# Reshaping a minibinder against the UPF0102 protein HKBW3S34_00748

A tryptophan, set in a helix rich in lysine and arginine, was the landmark of this site on HKBW3S34_00748, a UPF0102 protein from Candidatus Hakubella thermalkaliphila.

Target sequence: MDMALSKGARGELLARQFLAQNGYTIIHTNYRCKIGEIDIIALRGETLSFVEVRSRYSSTVCHPLESVDWIKQWKIKRIAELFLSRNGKYGHLKVRFDIVTILQEGQRRTLQHIPDAFR

Starting binder, 71 residues: DLKELLDRLDEDGLKVIFDLIEKFKSQSKEDRKKFIKKALKILEKNRKKFKNLSDKEFEEFKKKFEKFLSQ

This is the structural model for those sequences.
């Protein structure tokens, strides 16, 4: 079943499951607008988290963990603003931008949730 | 600066910009200079999607965007 999903879809599924297990309510997956998408929008307590999911596979040539570049961060922030403008019921919440990294090393997966990864 | 001008764009204008940035990133290093000229022409053809910018501000935006891509 999971082997039929793309790498991105598998990573998003794992991230969604992790967040739900850690008390987050998943508001949206793959929230899209004209300028791009946010992988996961999740709520816990008074915090609304906009989550970028990164999947990496360990191999002979492996890029290390890299922060979301300035342009992508700016894009994610702008999409979040559009979401909030269209969904006023979340306007009182604290906004946070998170990264979830999933590293596949052979049969082993390592998931890391980095809350407040950029502002 | 360019960031301030980007903050003023609506979704239509931002789509044009992000599509151009994506295409620029996909170019080889040798082709990027040629693409910058093409990108400025695409901006001009899409002038109506930058309604929040005056004509003066749009010309300023084009210059800043060209400089940004040329880095």
């Amino acid at each position: 079943m999971d082997m039929a999903l793309s790498k991105g879809a598998r990573g998003e599924l794992l991230a969604r499951q992790f967040l739900a297990q850690n008390g987050y309510t998943i508001i949206h997956t793959n929230y899209r607008c004209k300028i791009g998408e946010i992988d996961i929008i999740a709520l816990r307590g008074e915090t609304l988290s906009f989550v970028e999911v990164r999947s990496r596979y360990s191999s002979t040539v492996c890029h290390p963990l890299e922060s979301v570049d300035w342009i992508k961060q700016w894009k994610i922030k702008r999409i979040a603003e559009l979401f909030l403008s269209r969904n006023g019921k979340y306007g009182h919440l604290k906004v946070r931008f998170d990264i979830v990294t999933i590293l596949q090393e052979g049969q082993r997966r390592t998931l890391q949730h980095i809350p407040d990864a950029f502002r | 600066d360019l960031k301030e001008l980007l903050d003023r764009l609506d979704e239509d204008g931002l789509k044009v910009i992000f599509d151009l940035i994506e295409k620029f990133k996909s170019q080889s290093k040798e082709d990027r200079k040629k693409f910058i000229k093409k990108a400025l022409k695409i901006l001009e053809k899409n002038r109506k999607k930058f309604k929040n910018l005056s004509d003066k501000e749009f010309e300023e935006f084009k210059k800043k965007f060209e400089k940004f891509l040329s880095q």

Each round made one or more substitutions in the working design, the best binder so far, and was compared with it. All structures and outcomes were computed, and none was measured in an experiment.

## Round 1: K15H

Histidine replaced K15 in the binder's second helix. The starting design had no reliable placement on the target, so the lysine's partners were unknown. The K15H variant was predicted to bind about as strongly. Its placement remained uncertain, and the substitution was dropped.

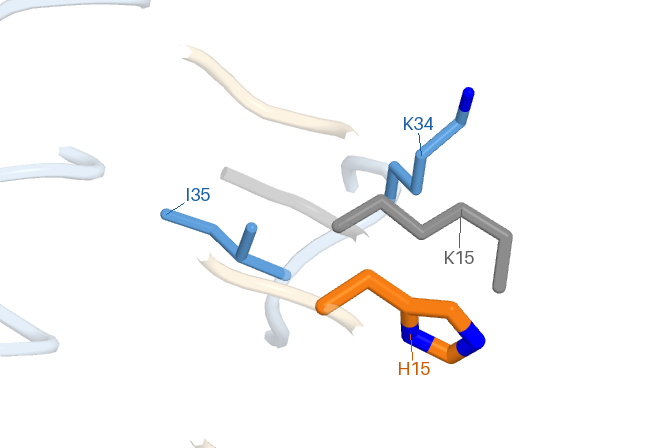
K15H beside target K34 and I35, with the old side chain in gray, the new one in orange and target residues in blue. The close-ups each come from a single predicted structure, whose polar contacts are dashed; only those that persist from model to model count as bonds in the text.

## Round 2: E11A

Binder E11, also in the second helix and without known partners, became alanine. With E11A, the binder appeared in the model to bind less tightly. Losing a negative charge may have hurt against so basic a site, but no dependable contacts could confirm this. E11 stayed.

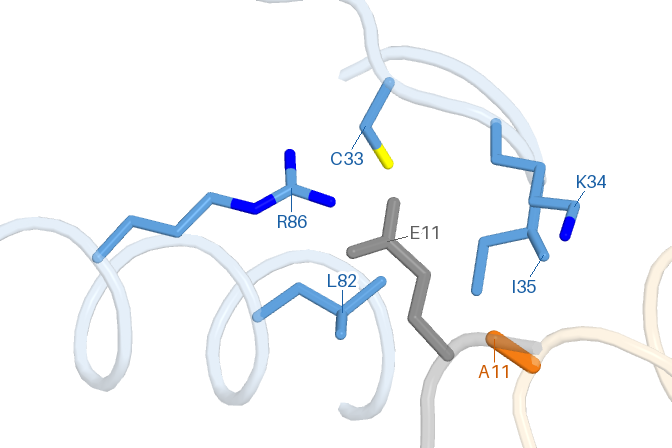
E11A with target C33, K34, I35, L82 and R86.

## Round 3: F65L

Leucine replaced F65 in the binder's fourth helix, where contacts were likewise unresolved. After F65L, the binder was expected to hold the target about as tightly as the working design did. The leucine found no consistent partner on the target and was not kept.

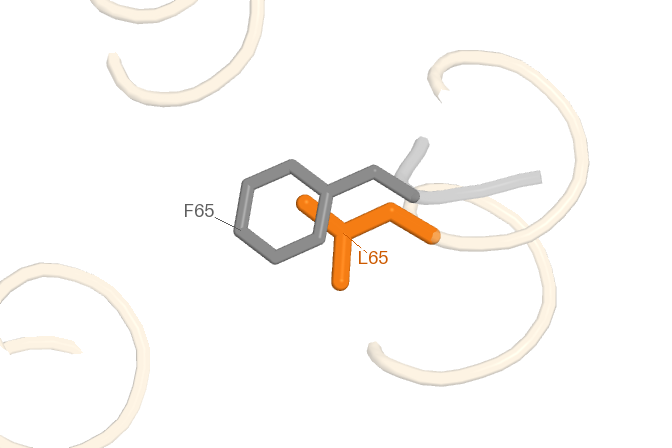
F65L, with no target residue near enough to be drawn.

## Round 4: L9G+F18Y

Binder L9, in a loop, became glycine, and F18, in the second helix, became tyrosine. Neither had assignable contacts. The L9G+F18Y variant was predicted to bind less strongly and was discarded. It still lacked a trustworthy position, leaving the loss unexplained.

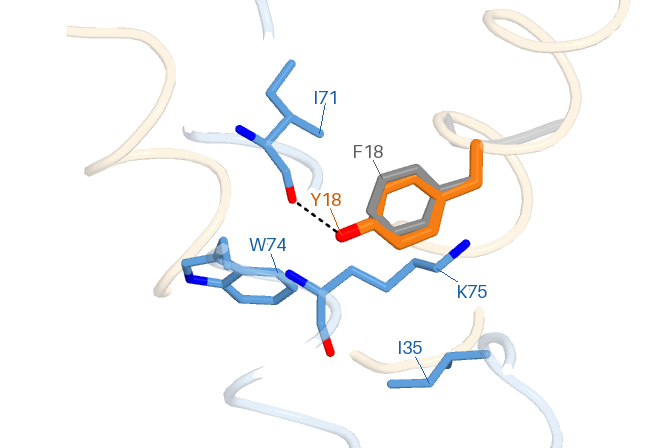
F18Y near target I35, I71, W74 and K75, with the old binder laid onto the new pose.

## Round 5: D7K+L14E+E22D

The binder's first helix reversed a charge at D7, while its second gained an acid in place of L14 and shortened one at E22. None of the old residues had established partners. With D7K+L14E+E22D, the modelled binder appeared to bind far more tightly, and it became the working design.

The complex now had a definite arrangement. Binder K7 lay against target W74, binder E14 packed against target R78 and formed a salt bridge with it, and binder D22 paired with target K75. Matching acids to this basic helix probably helped, as may laying lysine's long carbon chain on an aromatic ring, but the three contributions could not be separated.

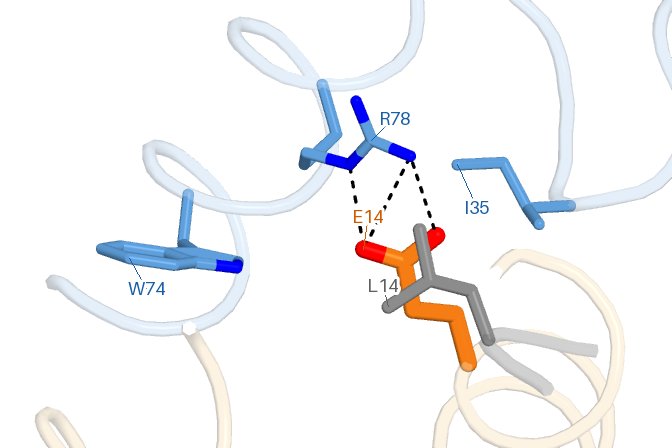
L14E with target I35, W74 and R78.

## Round 6: K15A

Binder K15, which rested against K34 in a target loop, was trimmed to alanine. After K15A, the binder was predicted to hold the target more tightly than the working design did. The alanine touched both K34 and I35 of the target, perhaps because a small, neutral group could approach the loop without repelling its lysine. The substitution was carried forward.

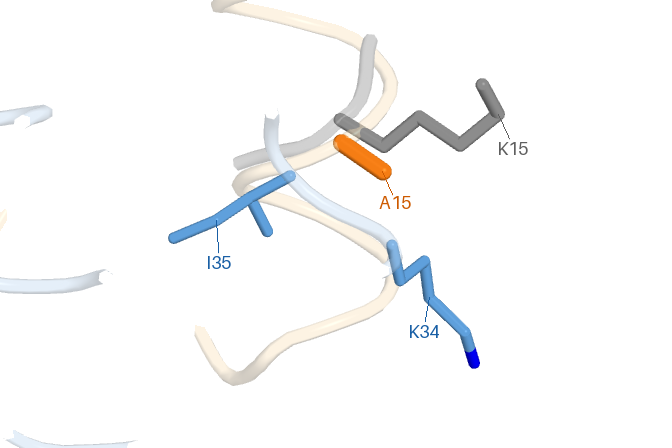
K15A beside target K34 and I35.

## Round 7: K3W+A15I

Tryptophan replaced binder K3, a first-helix neighbour of target W70, and isoleucine replaced binder A15, next to target K34 and I35. The K3W+A15I variant was predicted to bind far less strongly and was rejected. It could no longer be placed reliably. Added bulk at either position may have disturbed the fit.

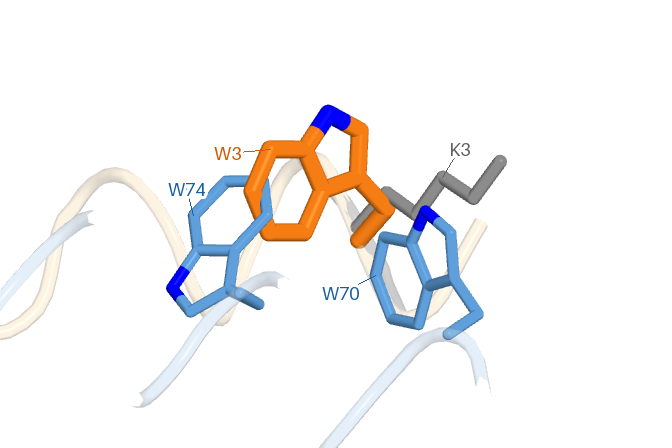
K3W near target W70 and W74, with the variant laid onto the earlier design's pose.

## Round 8: K3P+D19N

Binder K3, still against target W70, became proline, while binder D19, in the second helix with no lasting target contact, became asparagine. With K3P+D19N, the binder appeared in the model to bind less tightly, and neither substitution was kept.

The proline still met target W70, and the asparagine stayed unengaged. Binder E11 gained contact with target K34 and I35, while binder A15 lost the latter. Proline may have altered the start of the helix, or the lost charge may have reduced attraction to the site.

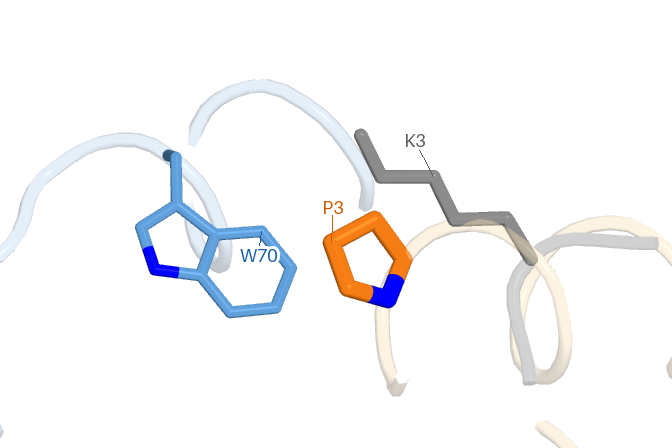
K3P beside target W70.

## Round 9: F18W

Binder F18, nestled among target I35, I71, W74 and K75, was enlarged to tryptophan. After F18W, the binder was expected to hold the target more loosely than the working design did.

The tryptophan reached the same residues, but contacts around it changed. Binder K3 gained target W74, and binder E11 met target K34 and hydrogen-bonded to its backbone. Meanwhile binder L6, K7 and A15 lost target W70, W74 and I35, respectively. The larger ring probably nudged the helices out of their preferred fit, and F18 stayed.

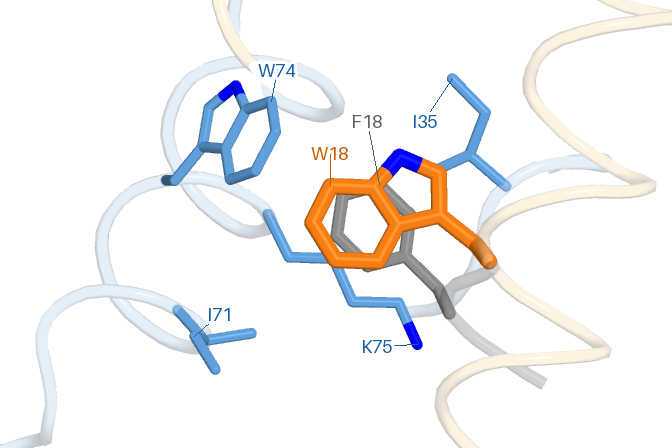
F18W among target I35, I71, W74 and K75.

## Round 10: E11R+A15F+F18Y

Arginine replaced binder E11, which touched target L82 and formed a salt bridge with target R86. Binder A15, by the target loop, became phenylalanine, and binder F18, in its largely nonpolar pocket, became tyrosine. The variant was predicted to bind far less strongly and was set aside. No dependable complex remained. Repulsion from target R86, crowding at the loop and a buried hydroxyl were all possible causes.

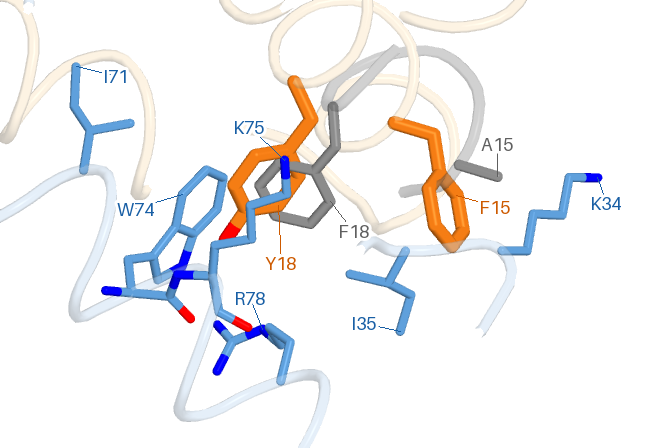
F18Y and A15F with target K34, I35, I71, W74, K75 and R78.

## Round 11: K7Y+E14L+A15V

These substitutions replaced binder K7, which lay on target W74, binder E14, which paired with target R78 and touched I35, and binder A15 beside the target loop. With K7Y+E14L+A15V, the modelled binder appeared to bind far less tightly. Its position became uncertain, and it was dropped. Removing the salt bridge was a plausible cause, though the other two substitutions could have contributed.

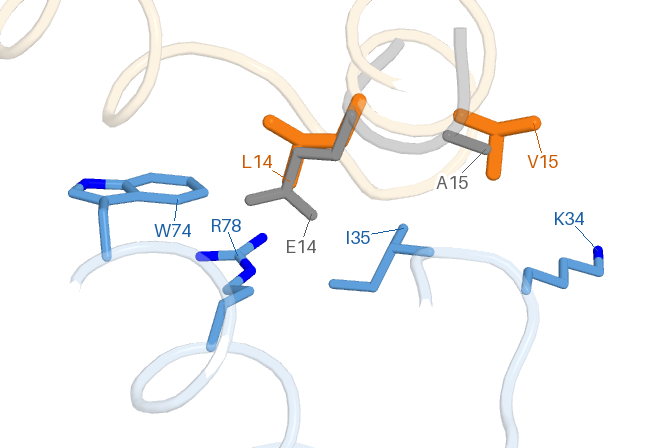
E14L and A15V with target K34, I35, W74 and R78.

## Round 12: A15K+K25S

Binder A15, against target K34 and I35, reverted to lysine. Farther along the same helix, K25, which only grazed target D69, became serine. After A15K+K25S, the binder was predicted to hold the target more tightly than the working design did, and both were adopted.

The serine hydrogen-bonded to target K72, while the restored lysine merely brushed the loop. Binder L6, E11 and I21 gained packing against target I71, I35 and V68, respectively. Since alanine had earlier outperformed lysine at position 15, serine was the likelier source of the gain, perhaps by letting the helix settle closer, although it was not tested alone.

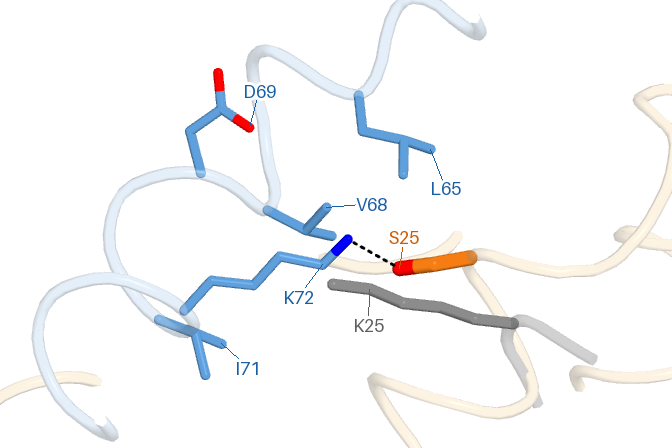
K25S with target L65, V68, D69, I71 and K72.

## Round 13: L6F+E11K+I21T

Before these substitutions, binder L6 in the first helix touched target W70 and I71. Binder E11 met target K34, I35 and L82 and paired with R86, and binder I21 lay against target V68, I71 and K72. The L6F+E11K+I21T variant was predicted to bind less strongly and was not kept.

The binder shifted. Its new phenylalanine met target W70 and W74, the lysine had no stable partner, and the threonine retained only target I71. Some contacts formed elsewhere, but binder D12 lost its salt bridge to target K34, and binder E14 its packing against target R78. Charge reversal and altered nonpolar packing may both have mattered.

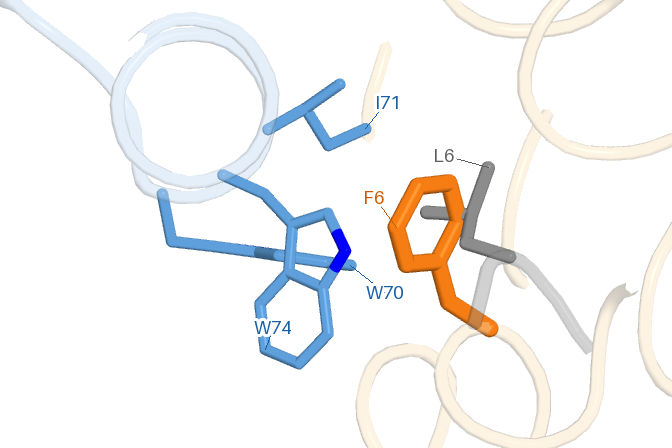
L6F with target W70, I71 and W74.

## Round 14: K3Y+E14Q+F68M

Tyrosine replaced binder K3 at target W70, and glutamine replaced binder E14 at target R78. Methionine replaced F68 in the binder's fourth helix, which touched target S67, V68, W70 and I71. With K3Y+E14Q+F68M, the binder appeared in the model to bind less tightly, so the working design stood.

The tyrosine stayed on target W70. The methionine gained a backbone hydrogen bond to target S67 but lost target V68, and binder E11 lost target L82. The glutamine left target R78 for W74, making the missing salt bridge a likely but unproven cause.

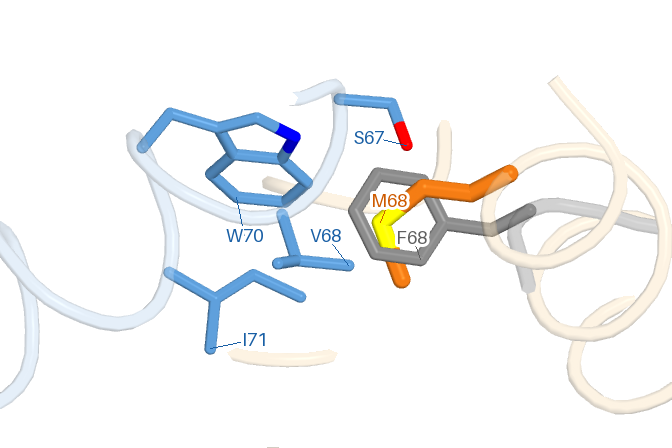
F68M with target S67, V68, W70 and I71.

## Round 15: F68V

Binder F68, spanning target S67, V68, W70 and I71, was reduced to valine. After F68V, the binder was expected to hold the target more tightly than the working design did, and the substitution was retained.

The valine touched only target S67 and V68 and made a backbone hydrogen bond to S67, while binder L6 lost target I71. A smaller side chain may have let the backbone come closer, outweighing the lost packing. Methionine had allowed the same bond, but its companion substitutions could have masked any benefit.

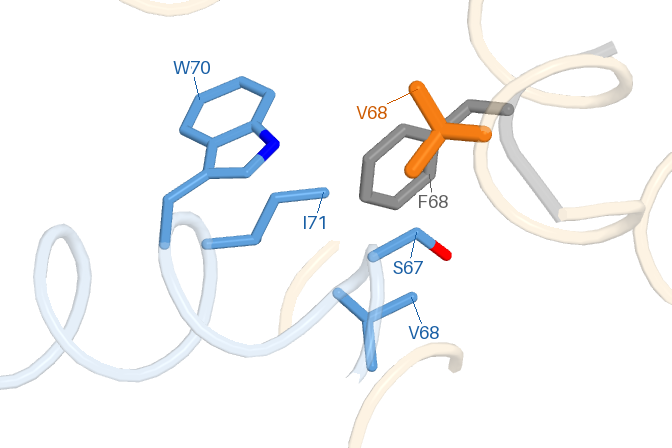
Binder F68V with target S67, V68, W70 and I71.

## Round 16: K7Y+F18Q

Binder K7, on target W74, became tyrosine, and binder F18, among target I35, I71, W74 and K75, became glutamine. The K7Y+F18Q variant was predicted to bind far less strongly and was discarded. It had no credible placement. A polar amide probably suited the pocket poorly, though the tyrosine's share was unknown.

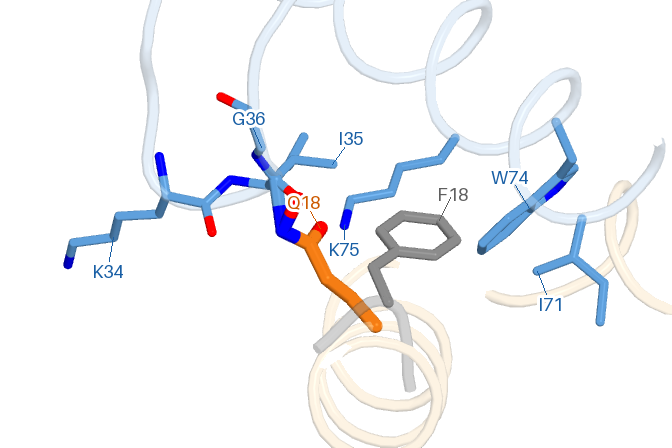
F18Q with target K34, I35, G36, I71, W74 and K75.

## Round 17: F18L

Binder F18, in the same pocket, was changed on its own to leucine. With F18L, the modelled binder appeared to bind far less tightly. It lost its defined position, suggesting that nonpolar character was not enough and that the pocket needed the ring's size and flat shape. F18 remained.

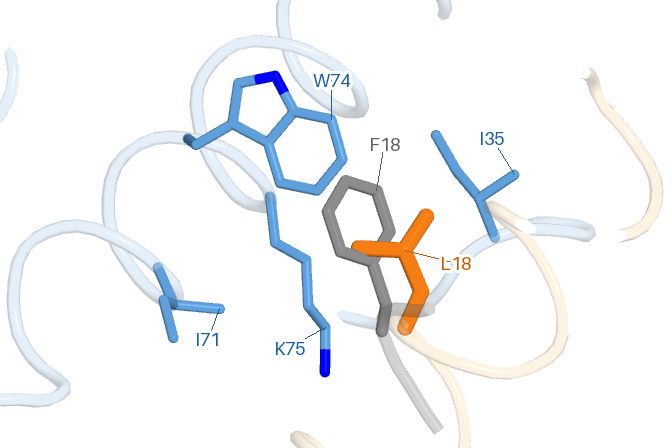
F18L among target I35, I71, W74 and K75.

## Round 18: F24H

Histidine replaced binder F24, a second-helix residue resting on target V68. After F24H, the binder was predicted to hold the target about as tightly as the working design did. The histidine only skimmed that valine, so this contact probably contributed little. The working design was unchanged.

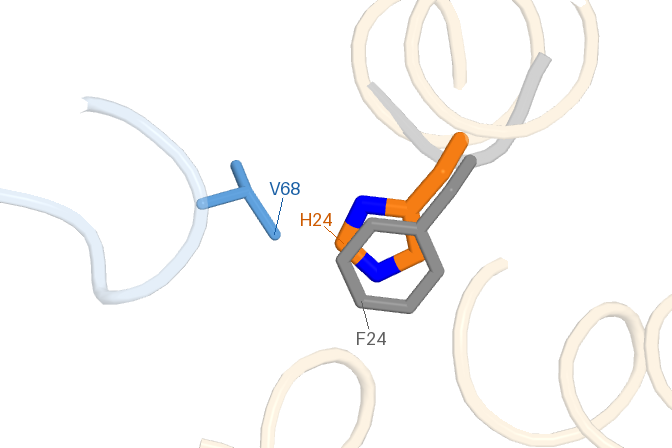
F24H beside target V68.

## Round 19: I21V

Binder I21, against target V68, I71 and K72, was shortened to valine. The I21V variant was predicted to bind about as strongly. Valine kept the same partners, suggesting that the extra carbon was dispensable, but the substitution was not adopted.

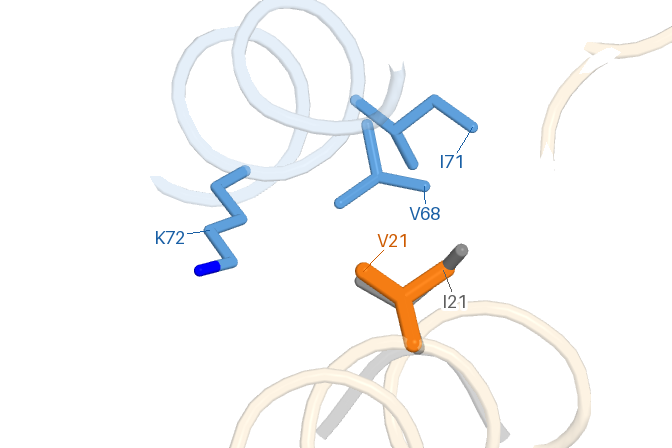
I21V with target V68, I71 and K72.

## The final design

The best design, reached in round 15, carried D7K+L14E+E22D+K25S+F68V. It was predicted to bind far more strongly than the start, through a confidently modelled interface.

Final sequence: DLKELLKRLDEDGEKVIFDLIDKFSSQSKEDRKKFIKKALKILEKNRKKFKNLSDKEFEEFKKKFEKVLSQ

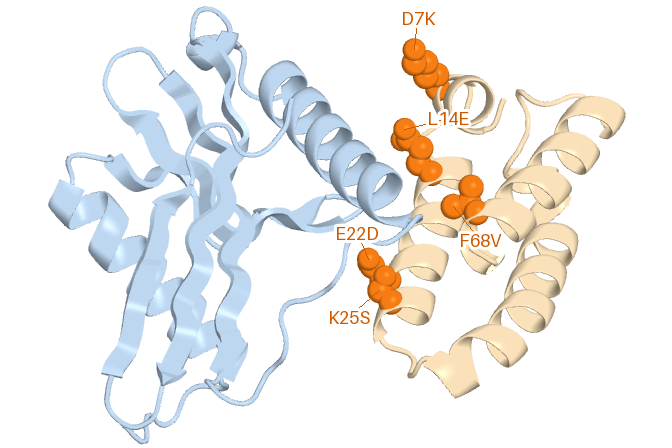
The whole final complex, with the target in pale blue, the binder in pale orange and side chains that differ from the start as orange spheres.

## What this target wants from a binder

The predictions favored phenylalanine at binder position 18, seated among target I35, I71, W74 and K75. Tryptophan weakened predicted binding, and leucine did so severely.

Around that ring, they favored acids facing the target's basic residues: binder E14 with target R78, D22 with target K75, D12 with target K34, and E11 beside target K34, I35 and L82. Every variant that removed the acid at binder position 11 or 14 fared worse, although only E11A did so alone. Binder R32 supplied the opposite pairing, with target E66.

At the edges, the predictions favored small residues able to form hydrogen bonds: binder S25 with target K72, and binder V68, through a backbone bond, with target S67. Binder L2, K3, L6 and K7 covered target W70 and W74. Binder position 21 accepted isoleucine or valine, and position 24 tolerated histidine.

The changes to avoid were replacing binder F18 and neutralizing or reversing the acids at positions 11 and 14. Bulky nonpolar residues at position 15 and aromatic ones at 3, 6 or 7 were also disfavored, but that evidence came only from combined substitutions.